Researcher: A tryptophan beside an acidic helix marks this site on bacterial 2-C-methyl-D-erythritol 4-phosphate cytidylyltransferase. The binder is a nanobody, numbered sequentially rather than by an antibody scheme.

Target: MKITDKFWAIVPAAGTGSRMQADCPKQYLELNNKPVLIHTLERLGTCPGITGVGLGISADDARWPALEFEADWLPCVCDGGAERAETVSNILDEMADIIADRDWVLVHDAARPCVTHAEVISLMQQASRTDGGLLGRPLTDTIKFADDAGNVQRTVPREGLWRAQTPQMFRYAELRSALQKANEAGNSVTDEASAMEQAGIHPLMVEGRPENIKITLPGDIELAEIFMQKQEQQ

Starting nanobody: QVQLQESGGGLVQAGGSLRLSCAASGNISSIRSMGWYRQAPGKEREFVAAIMRSGFAVYADSVKGRFTISRDNAKNTVYLQMNSLKPEDTAVYYCASRRGKYWGQGTQVTVSS

Here is the predicted structure of the unmutated complex.
């Protein structure tokens, strides 16, 4: 065997967090007296099997330098773009000489600090046998389709439907190509998996934990604190 | 435009050491990382090592523990310290940046038994 494929994590963090209705981007809100972003980076950077972590931040980000955060597993902090996909592409470009074409890239939301090592390892083990995969959860609520006026039209069968989480894991070369093609076609991309689907790759759903929430609303910080406290007791 | 210039190649006996240098000039602001590749006669060019501005380095398995890559950001120069050289390390060594968008001319390393 000439080269063992490596696993890398990247974190797009150039967003403003407008849904939180705060002056502070959501990844910089404090969780147990530490920025959400730092929790997220540490979860990934200390995960067995992750070679290194790349971070993409806003070009105007004054908060990151003020943290003076450094870690041996964080070789890359670069400028992101206006959209998530551009930020991901910028990180991939910055790391292009150290990530091999066959290496795996895990793209993870900056606002998901509660992901566990067990989930990440499970994803790496299962999805590395495929063309890629992502964490997610089967839908448990009844799903309604409503018209423009807000009236329920029907109940949607939920069998086979999942909530997508992150990390989302793909080979470096395939992910980079899929994002470039989506951009050239002018296609909207909501996550990395959707770009891969447009390129004809159908990723494996790997079941994650319910605690792997994305902090999007004001109350999510308190919920994340509870989850992290429980994780620390184990 | 970026120019990459290698130096330090030569003939060395097995077990010996060499230090390669690669100086970058031109539009150096476009350089993010730099690396070394090598090509032996009749073989494809293969990755050897790369280093980011931060000093974070990666190595091919075949050279890990024997080669050390380093960089001097002030001089825009990358070094490859090659120790415990083997005949199979014989190749033309190329400095590269941006996944080979920019290549140096190459420097010959020959390891005799």
């Amino acid at each position: 065997m000439k080269i063992t494929d490596k696993f890398w994590a990247i974190v797009p963090a150039a967003g403003t967090g407008s849904r939180m209705q705060a002056d502070c981007p959501k990844q910089y809100l404090e969780l147990n007296n530490k920025p959400v972003l730092i929790h997220t980076l540490e979860r990934l950077g200390t995960c067995p099997g992750i070679t290194g972590v790349g971070l993409g931040i806003s070009a105007d980000d004054a908060r990151w330098p003020a943290l003076e955060f450094e870690a041996d597993w964080l070789p890359c902090v670069c400028d992101g773009g206006a959209e998530r996909a551009e930020t991901v592409s910028n990180i991939l470009d910055e790391m292009a000489d150290i990530i091999a074409d066959r290496d795996w890239v895990l793209v993870h939301d900056a606002a998901r600090p509660c992901v566990t090592h067990a989930e990440v390892i499970s994803l790496m083990q299962q999805a590395s046998r495929t063309d890629g995969g992502l964490l997610g959860r089967p839908l448990t609520d009844t799903i309604k389709f409503a018209d423009d006026a807000g009236n329920v039209q029907r109940t949607v069968p939920r069998e086979g439907l999942w909530r997508a989480q992150t990390p989302q894991m793909f080979r470096y070369a395939e992910l980079r190509s899929a994002l470039q093609k989506a951009n050239e076609a002018g296609n909207s991309v909501t996550d990395e998996a959707s770009a891969m689907e447009q390129a004809g790759i159908h990723p494996l759903m790997v079941e994650g934990r319910p605690e792997n929430i994305k902090i999007t609303l004001p109350g999510d910080i308190e919920l994340a604190e509870i989850f992290m406290q429980k994780q620390e007791q184990q | 435009q970026v120019q990459l210039q290698e130096s330090g190649g030569g003939l060395v006996q097995a077990g010996g050491s060499l230090r390669l240098s690669c100086a970058a000039s031109g539009n150096i602001s476009s350089i993010r990382s730099m690396g070394w590749y090598r090509q032996a006669p009749g073989k494809e060019r293969e990755f050897v090592a790369a280093i980011m501005r931060s000093g974070f380095a990666v190595y091919a398995d075949s050279v890990k523990g024997r080669f050390t890559i380093s960089r001097d950001n002030a001089k825009n120069t990358v070094y490859l310290q090659m120790n415990s050289l083997k005949p199979e390390d014989t190749a033309v060594y190329y400095c590269a940046s941006r996944r080979g968008k920019y290549w140096g001319q190459g420097t010959q390393v020959t390891v005799s038994s």

How do they meet?

Modeller: All structures and effects here are computed predictions, judged at the interface rather than measured. The binder's CDR2 lays Met52, Phe56 and Val58 over a hydrophobic patch that includes target Trp8, Pro75 and Ile98. CDR1 and CDR3 meet the target's acidic Glu94, Asp97 and Asp101.

Researcher: With that as the parent, what does R32Q/F56T/R99Y do?

Modeller: It brings a large predicted loss, so the parent stays. Binder Arg32 and Arg99 form salt bridges with target Glu94 and Asp101, while Phe56 covers the patch. The mutant lacks both charges and that ring, and cannot be placed reliably. No single substitution can take the blame.

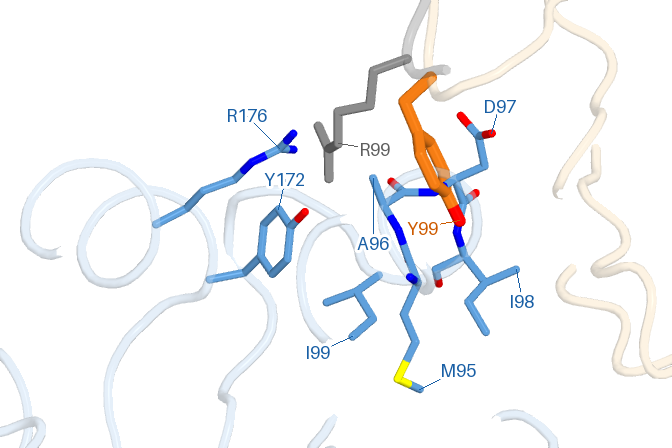
R99Y laid onto the parent's pose near target Ala96, Asp97 and Tyr172, with the old side chain gray, the new one orange and target residues blue. These views use one predicted model apiece and draw its polar contacts as dashes; the description keeps to bonds found in a majority of the models.

Researcher: What about R32Y alone, in CDR1?

Modeller: A predicted loss, and it is dropped. Tyrosine cannot reproduce the arginine's salt bridge to target Glu94, and the binding position becomes uncertain. A rigid ring may fit poorly beside that glutamate.

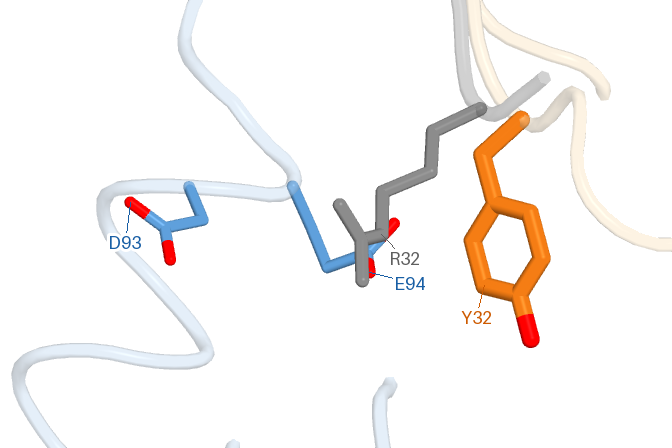
R32Y beside target Asp93 and Glu94.

Researcher: How does S33G/A50G/R99K fare?

Modeller: It gives a predicted gain and becomes the parent. In CDR3, Lys99 keeps the salt bridge to target Asp101 and the hydrogen bonds to the backbone of target Ala96 and Ile99. It also rests against Asp101 and no longer puts a like charge close to target Arg176. The glycines, in CDR1 and CDR2, give up most contact with target Asp97.

Elsewhere, binder Tyr59 and Asp61 gain hydrogen bonds to target Lys6 and Thr4, while CDR2 loosens at target Pro75. Reduced repulsion could explain the gain, but the substitutions are not separated here.

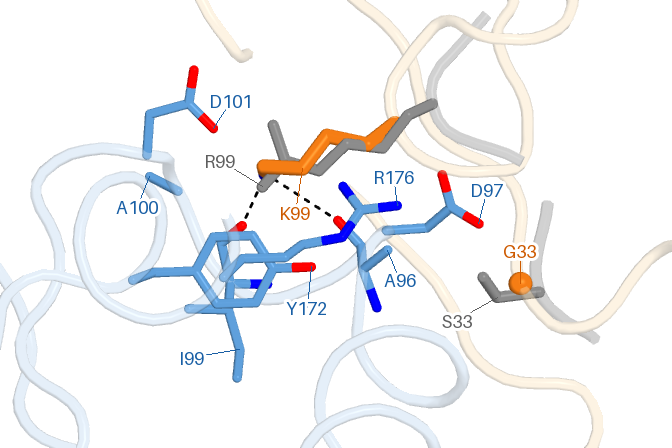
R99K and S33G with target Asp97, Asp101, Tyr172 and Arg176.

Researcher: And S54K/V58I/A96S?

Modeller: The prediction is essentially unchanged, so the parent stands. Binder Ile58 covers target Lys6, Trp8 and Ile98 as valine does. Binder positions 54 and 96 only graze the target before and after. The hydrogen bonds to target Lys6 and Thr4 disappear with no evident net cost.

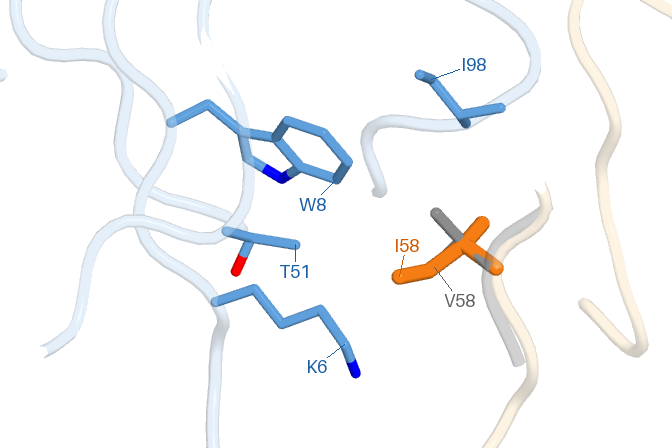
V58I with target Lys6, Trp8, Thr51 and Ile98.

Researcher: What does R32Y do on this parent?

Modeller: Here the predicted loss is large, and it is set aside. The salt bridge goes, and tyrosine hardly reaches target Glu94. The nanobody shifts, taking its Met52 off Glu94 and breaking the hydrogen bonds to target Lys6 and Thr4. That suggests the ring disturbs how the whole binder sits.

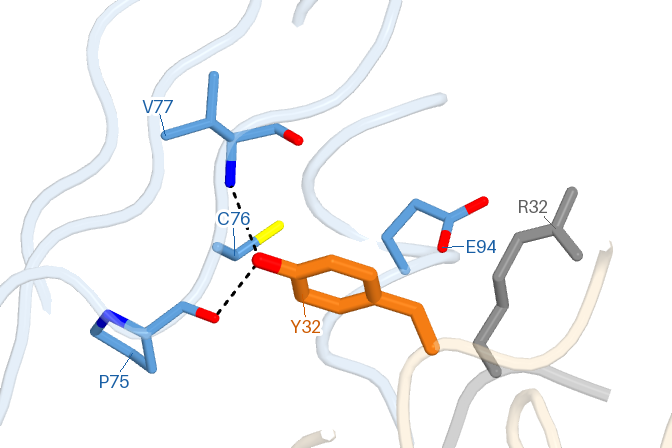
R32Y with target Pro75, Cys76, Val77 and Glu94.

Researcher: What happens with G50Y, in CDR2?

Modeller: A large predicted loss follows, so glycine stays. It just brushes target Asp97 and Ile98, whereas the tyrosine mutant has no dependable placement. There is probably too little room against the helix for a ring.

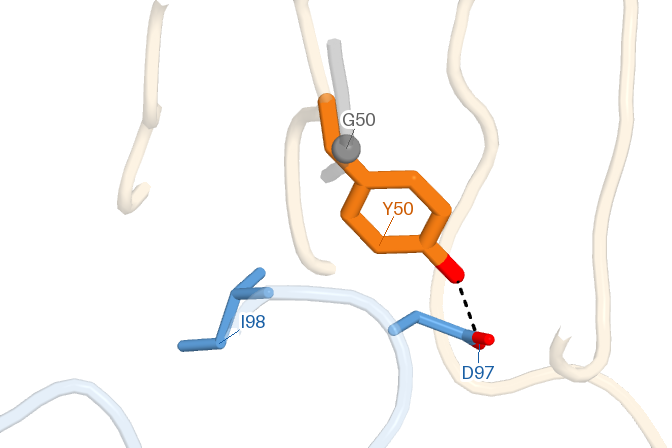
G50Y beside target Asp97 and Ile98.

Researcher: And M52L/F56W/S97K?

Modeller: That mutant is discarded with a large predicted loss. In the parent, Met52 lies against target Glu94, Met95 and Ile98, Phe56 sits on the patch, and binder Ser97 skims target Asp97. No trustworthy arrangement emerges for the mutant. Branching or added bulk could crowd this face, though the source is unresolved.

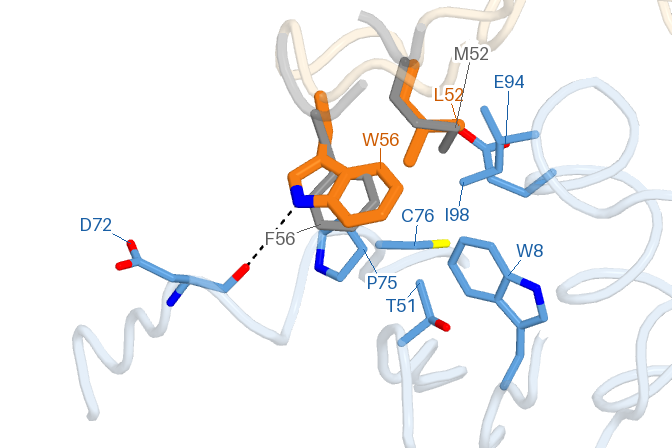
F56W and M52L with target Trp8, Pro75, Glu94 and Ile98.

Researcher: How about S54T/F56Y?

Modeller: The parent holds, as this is a large predicted loss. Binder Ser54 is only at the fringe of target Pro75, while Phe56 presses on target Trp8, Pro75 and Ile98. The mutant's contacts are too uncertain to read. Burying a hydroxyl in that patch could be costly, but the threonine may contribute too.

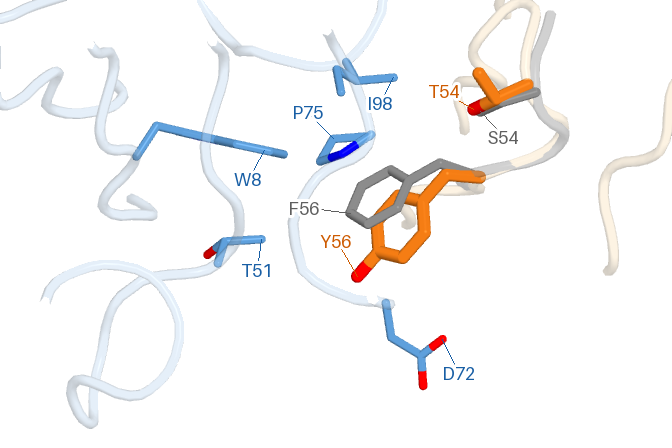
F56Y and S54T laid onto the parent's pose near target Trp8, Pro75 and Ile98.

Researcher: What comes of R32S/R98K?

Modeller: A predicted gain, and both substitutions carry forward. Binder Ser32 trades the salt bridge for a hydrogen bond to the backbone of target Glu94, staying snug against that residue. Position 32 therefore need not be charged. Binder Lys98 bonds to target Asp97 through its own backbone, just as arginine does. Either substitution could supply the gain.

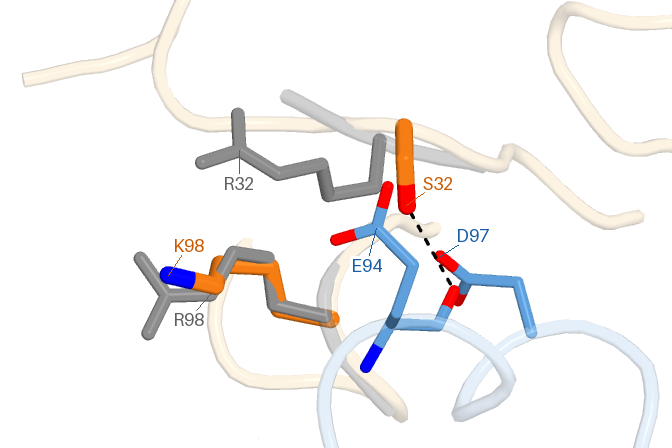
R32S and R98K with target Glu94 and Asp97.

Researcher: And the binder's A96S by itself?

Modeller: It makes no appreciable predicted difference, so alanine remains. Either side chain at this CDR3 position scarcely meets target Asp97, and the hydroxyl finds no partner on the target.

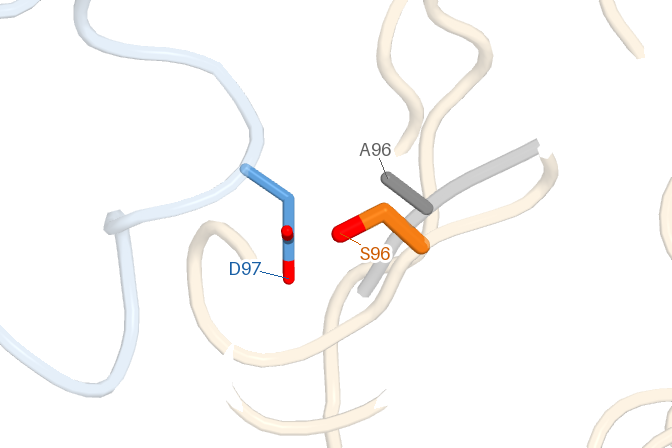
Binder A96S near target Asp97.

Researcher: What does V58L do?

Modeller: It produces a large predicted loss, and valine is kept. Leucine touches the same target residues, Lys6, Trp8 and Ile98, and binder Ser54 even gains a hydrogen bond to target Pro75, so the contacts don't explain it. Valine and the apparently tolerated isoleucine both branch next to the backbone, which may be the shape this spot needs.

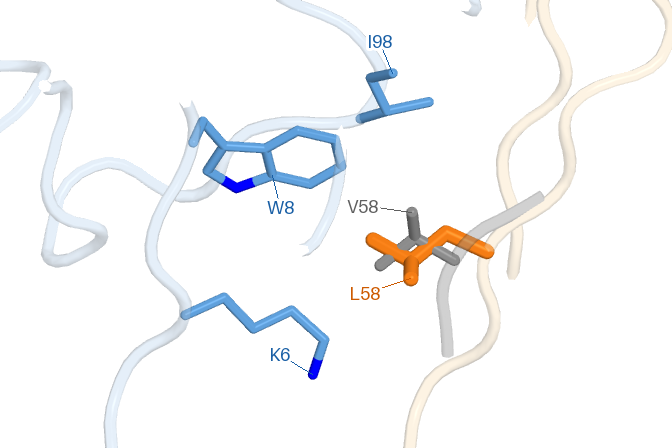
V58L with target Lys6, Trp8 and Ile98.

Researcher: And its neighbour, Y59Q?

Modeller: This mutant becomes the parent, with a predicted gain. Position 59 bonds to target Lys6 through its backbone with either side chain. Binder Phe47 now meets target Ala100, while Met52 leaves target Met95. The glutamine adds no contact of its own, so its effect may be indirect.

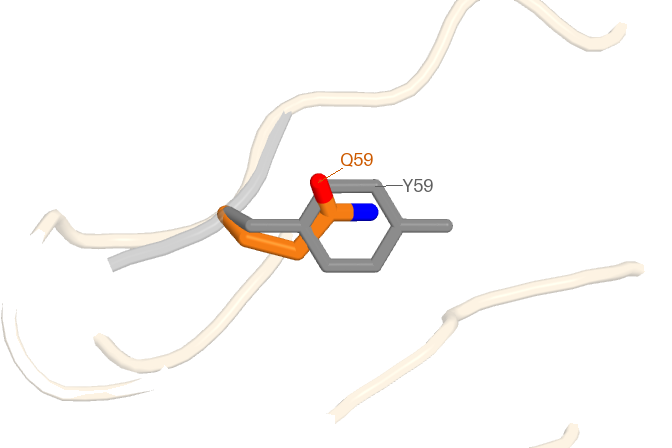
Y59Q, with no target residue close enough to be drawn.

Researcher: How does M52I/S54I compare?

Modeller: It shows a predicted loss and is not kept. Both isoleucines lean on target Pro75, and binder Phe56 gains target Thr51. However, position 52 lets go of target Glu94, and binder Phe47 leaves target Ala100. Methionine's flexible reach or serine's small size may matter more than extra hydrophobic contact.

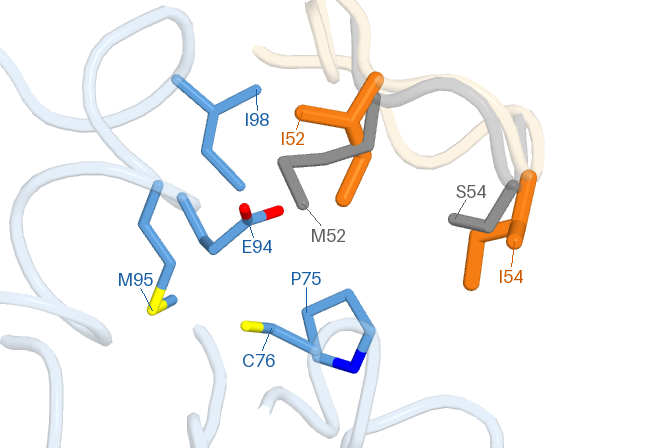
M52I and S54I with target Pro75, Glu94 and Ile98.

Researcher: What about F56P?

Modeller: The predicted loss is large, so phenylalanine stays. The ring covering target Trp8, Pro75 and Ile98 is gone, and the mutant finds no convincing position. Proline also restricts the backbone and may distort CDR2.

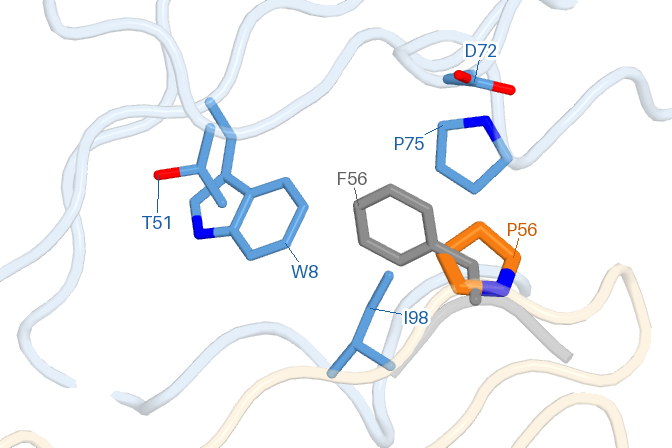
F56P laid onto the parent's pose near target Trp8, Pro75 and Ile98.

Researcher: And G50A?

Modeller: Restoring the starting alanine yields a predicted gain, and it is kept. Its methyl rests on target Asp97, which glycine hardly reaches. Binder Ser32 adds a hydrogen bond to the side chain of target Glu94, and Ser54 bonds to the backbone of target Pro75, although contacts with target Lys6 and Ala100 lapse. The methyl seems to fill a space too small for tyrosine.

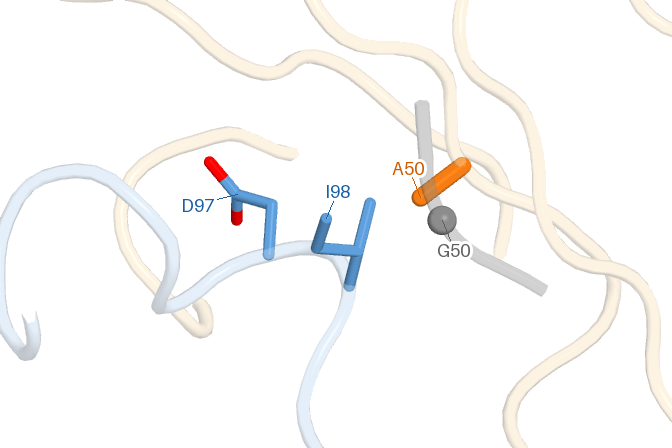
G50A beside target Asp97 and Ile98.

Researcher: Which design is best overall?

Modeller: That last mutant, which differs from the start by R32S/S33G/Y59Q/R98K/R99K. It shows a large predicted gain over the start, and its interface is modelled with confidence.

Final nanobody: QVQLQESGGGLVQAGGSLRLSCAASGNISSISGMGWYRQAPGKEREFVAAIMRSGFAVQADSVKGRFTISRDNAKNTVYLQMNSLKPEDTAVYYCASKKGKYWGQGTQVTVSS

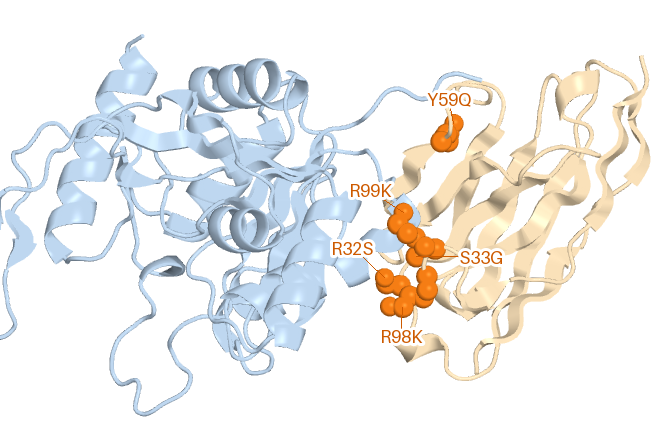
The whole final complex, with the target pale blue, the binder pale orange and side chains that differ from the start as orange spheres.

Researcher: What does this target want from a binder?

Modeller: The predictions favor closely fitted hydrophobic side chains over target Trp8, Pro75 and Ile98: phenylalanine at binder position 56, methionine at 52, and valine or perhaps isoleucine at 58. Serine at 54 can bond to the backbone at the patch's edge.

Along the acidic helix, they favor a small polar residue at binder 32 for target Glu94, and alanine at 50 against target Asp97. The backbone of binder 98 and 99 holds that aspartate, while lysine at 99 reaches target Asp101 and the backbone at the helix's end. Glutamine is preferred at binder 59, for unclear reasons. Binder Ser32, Gly33, Lys98 and Lys99 are supported only in combinations.

The predictions argue against tyrosine at binder 32 or 50, leucine at 58 and proline at 56. Every other mutant replacing Met52 or Phe56 also shows a predicted loss, though always alongside other substitutions.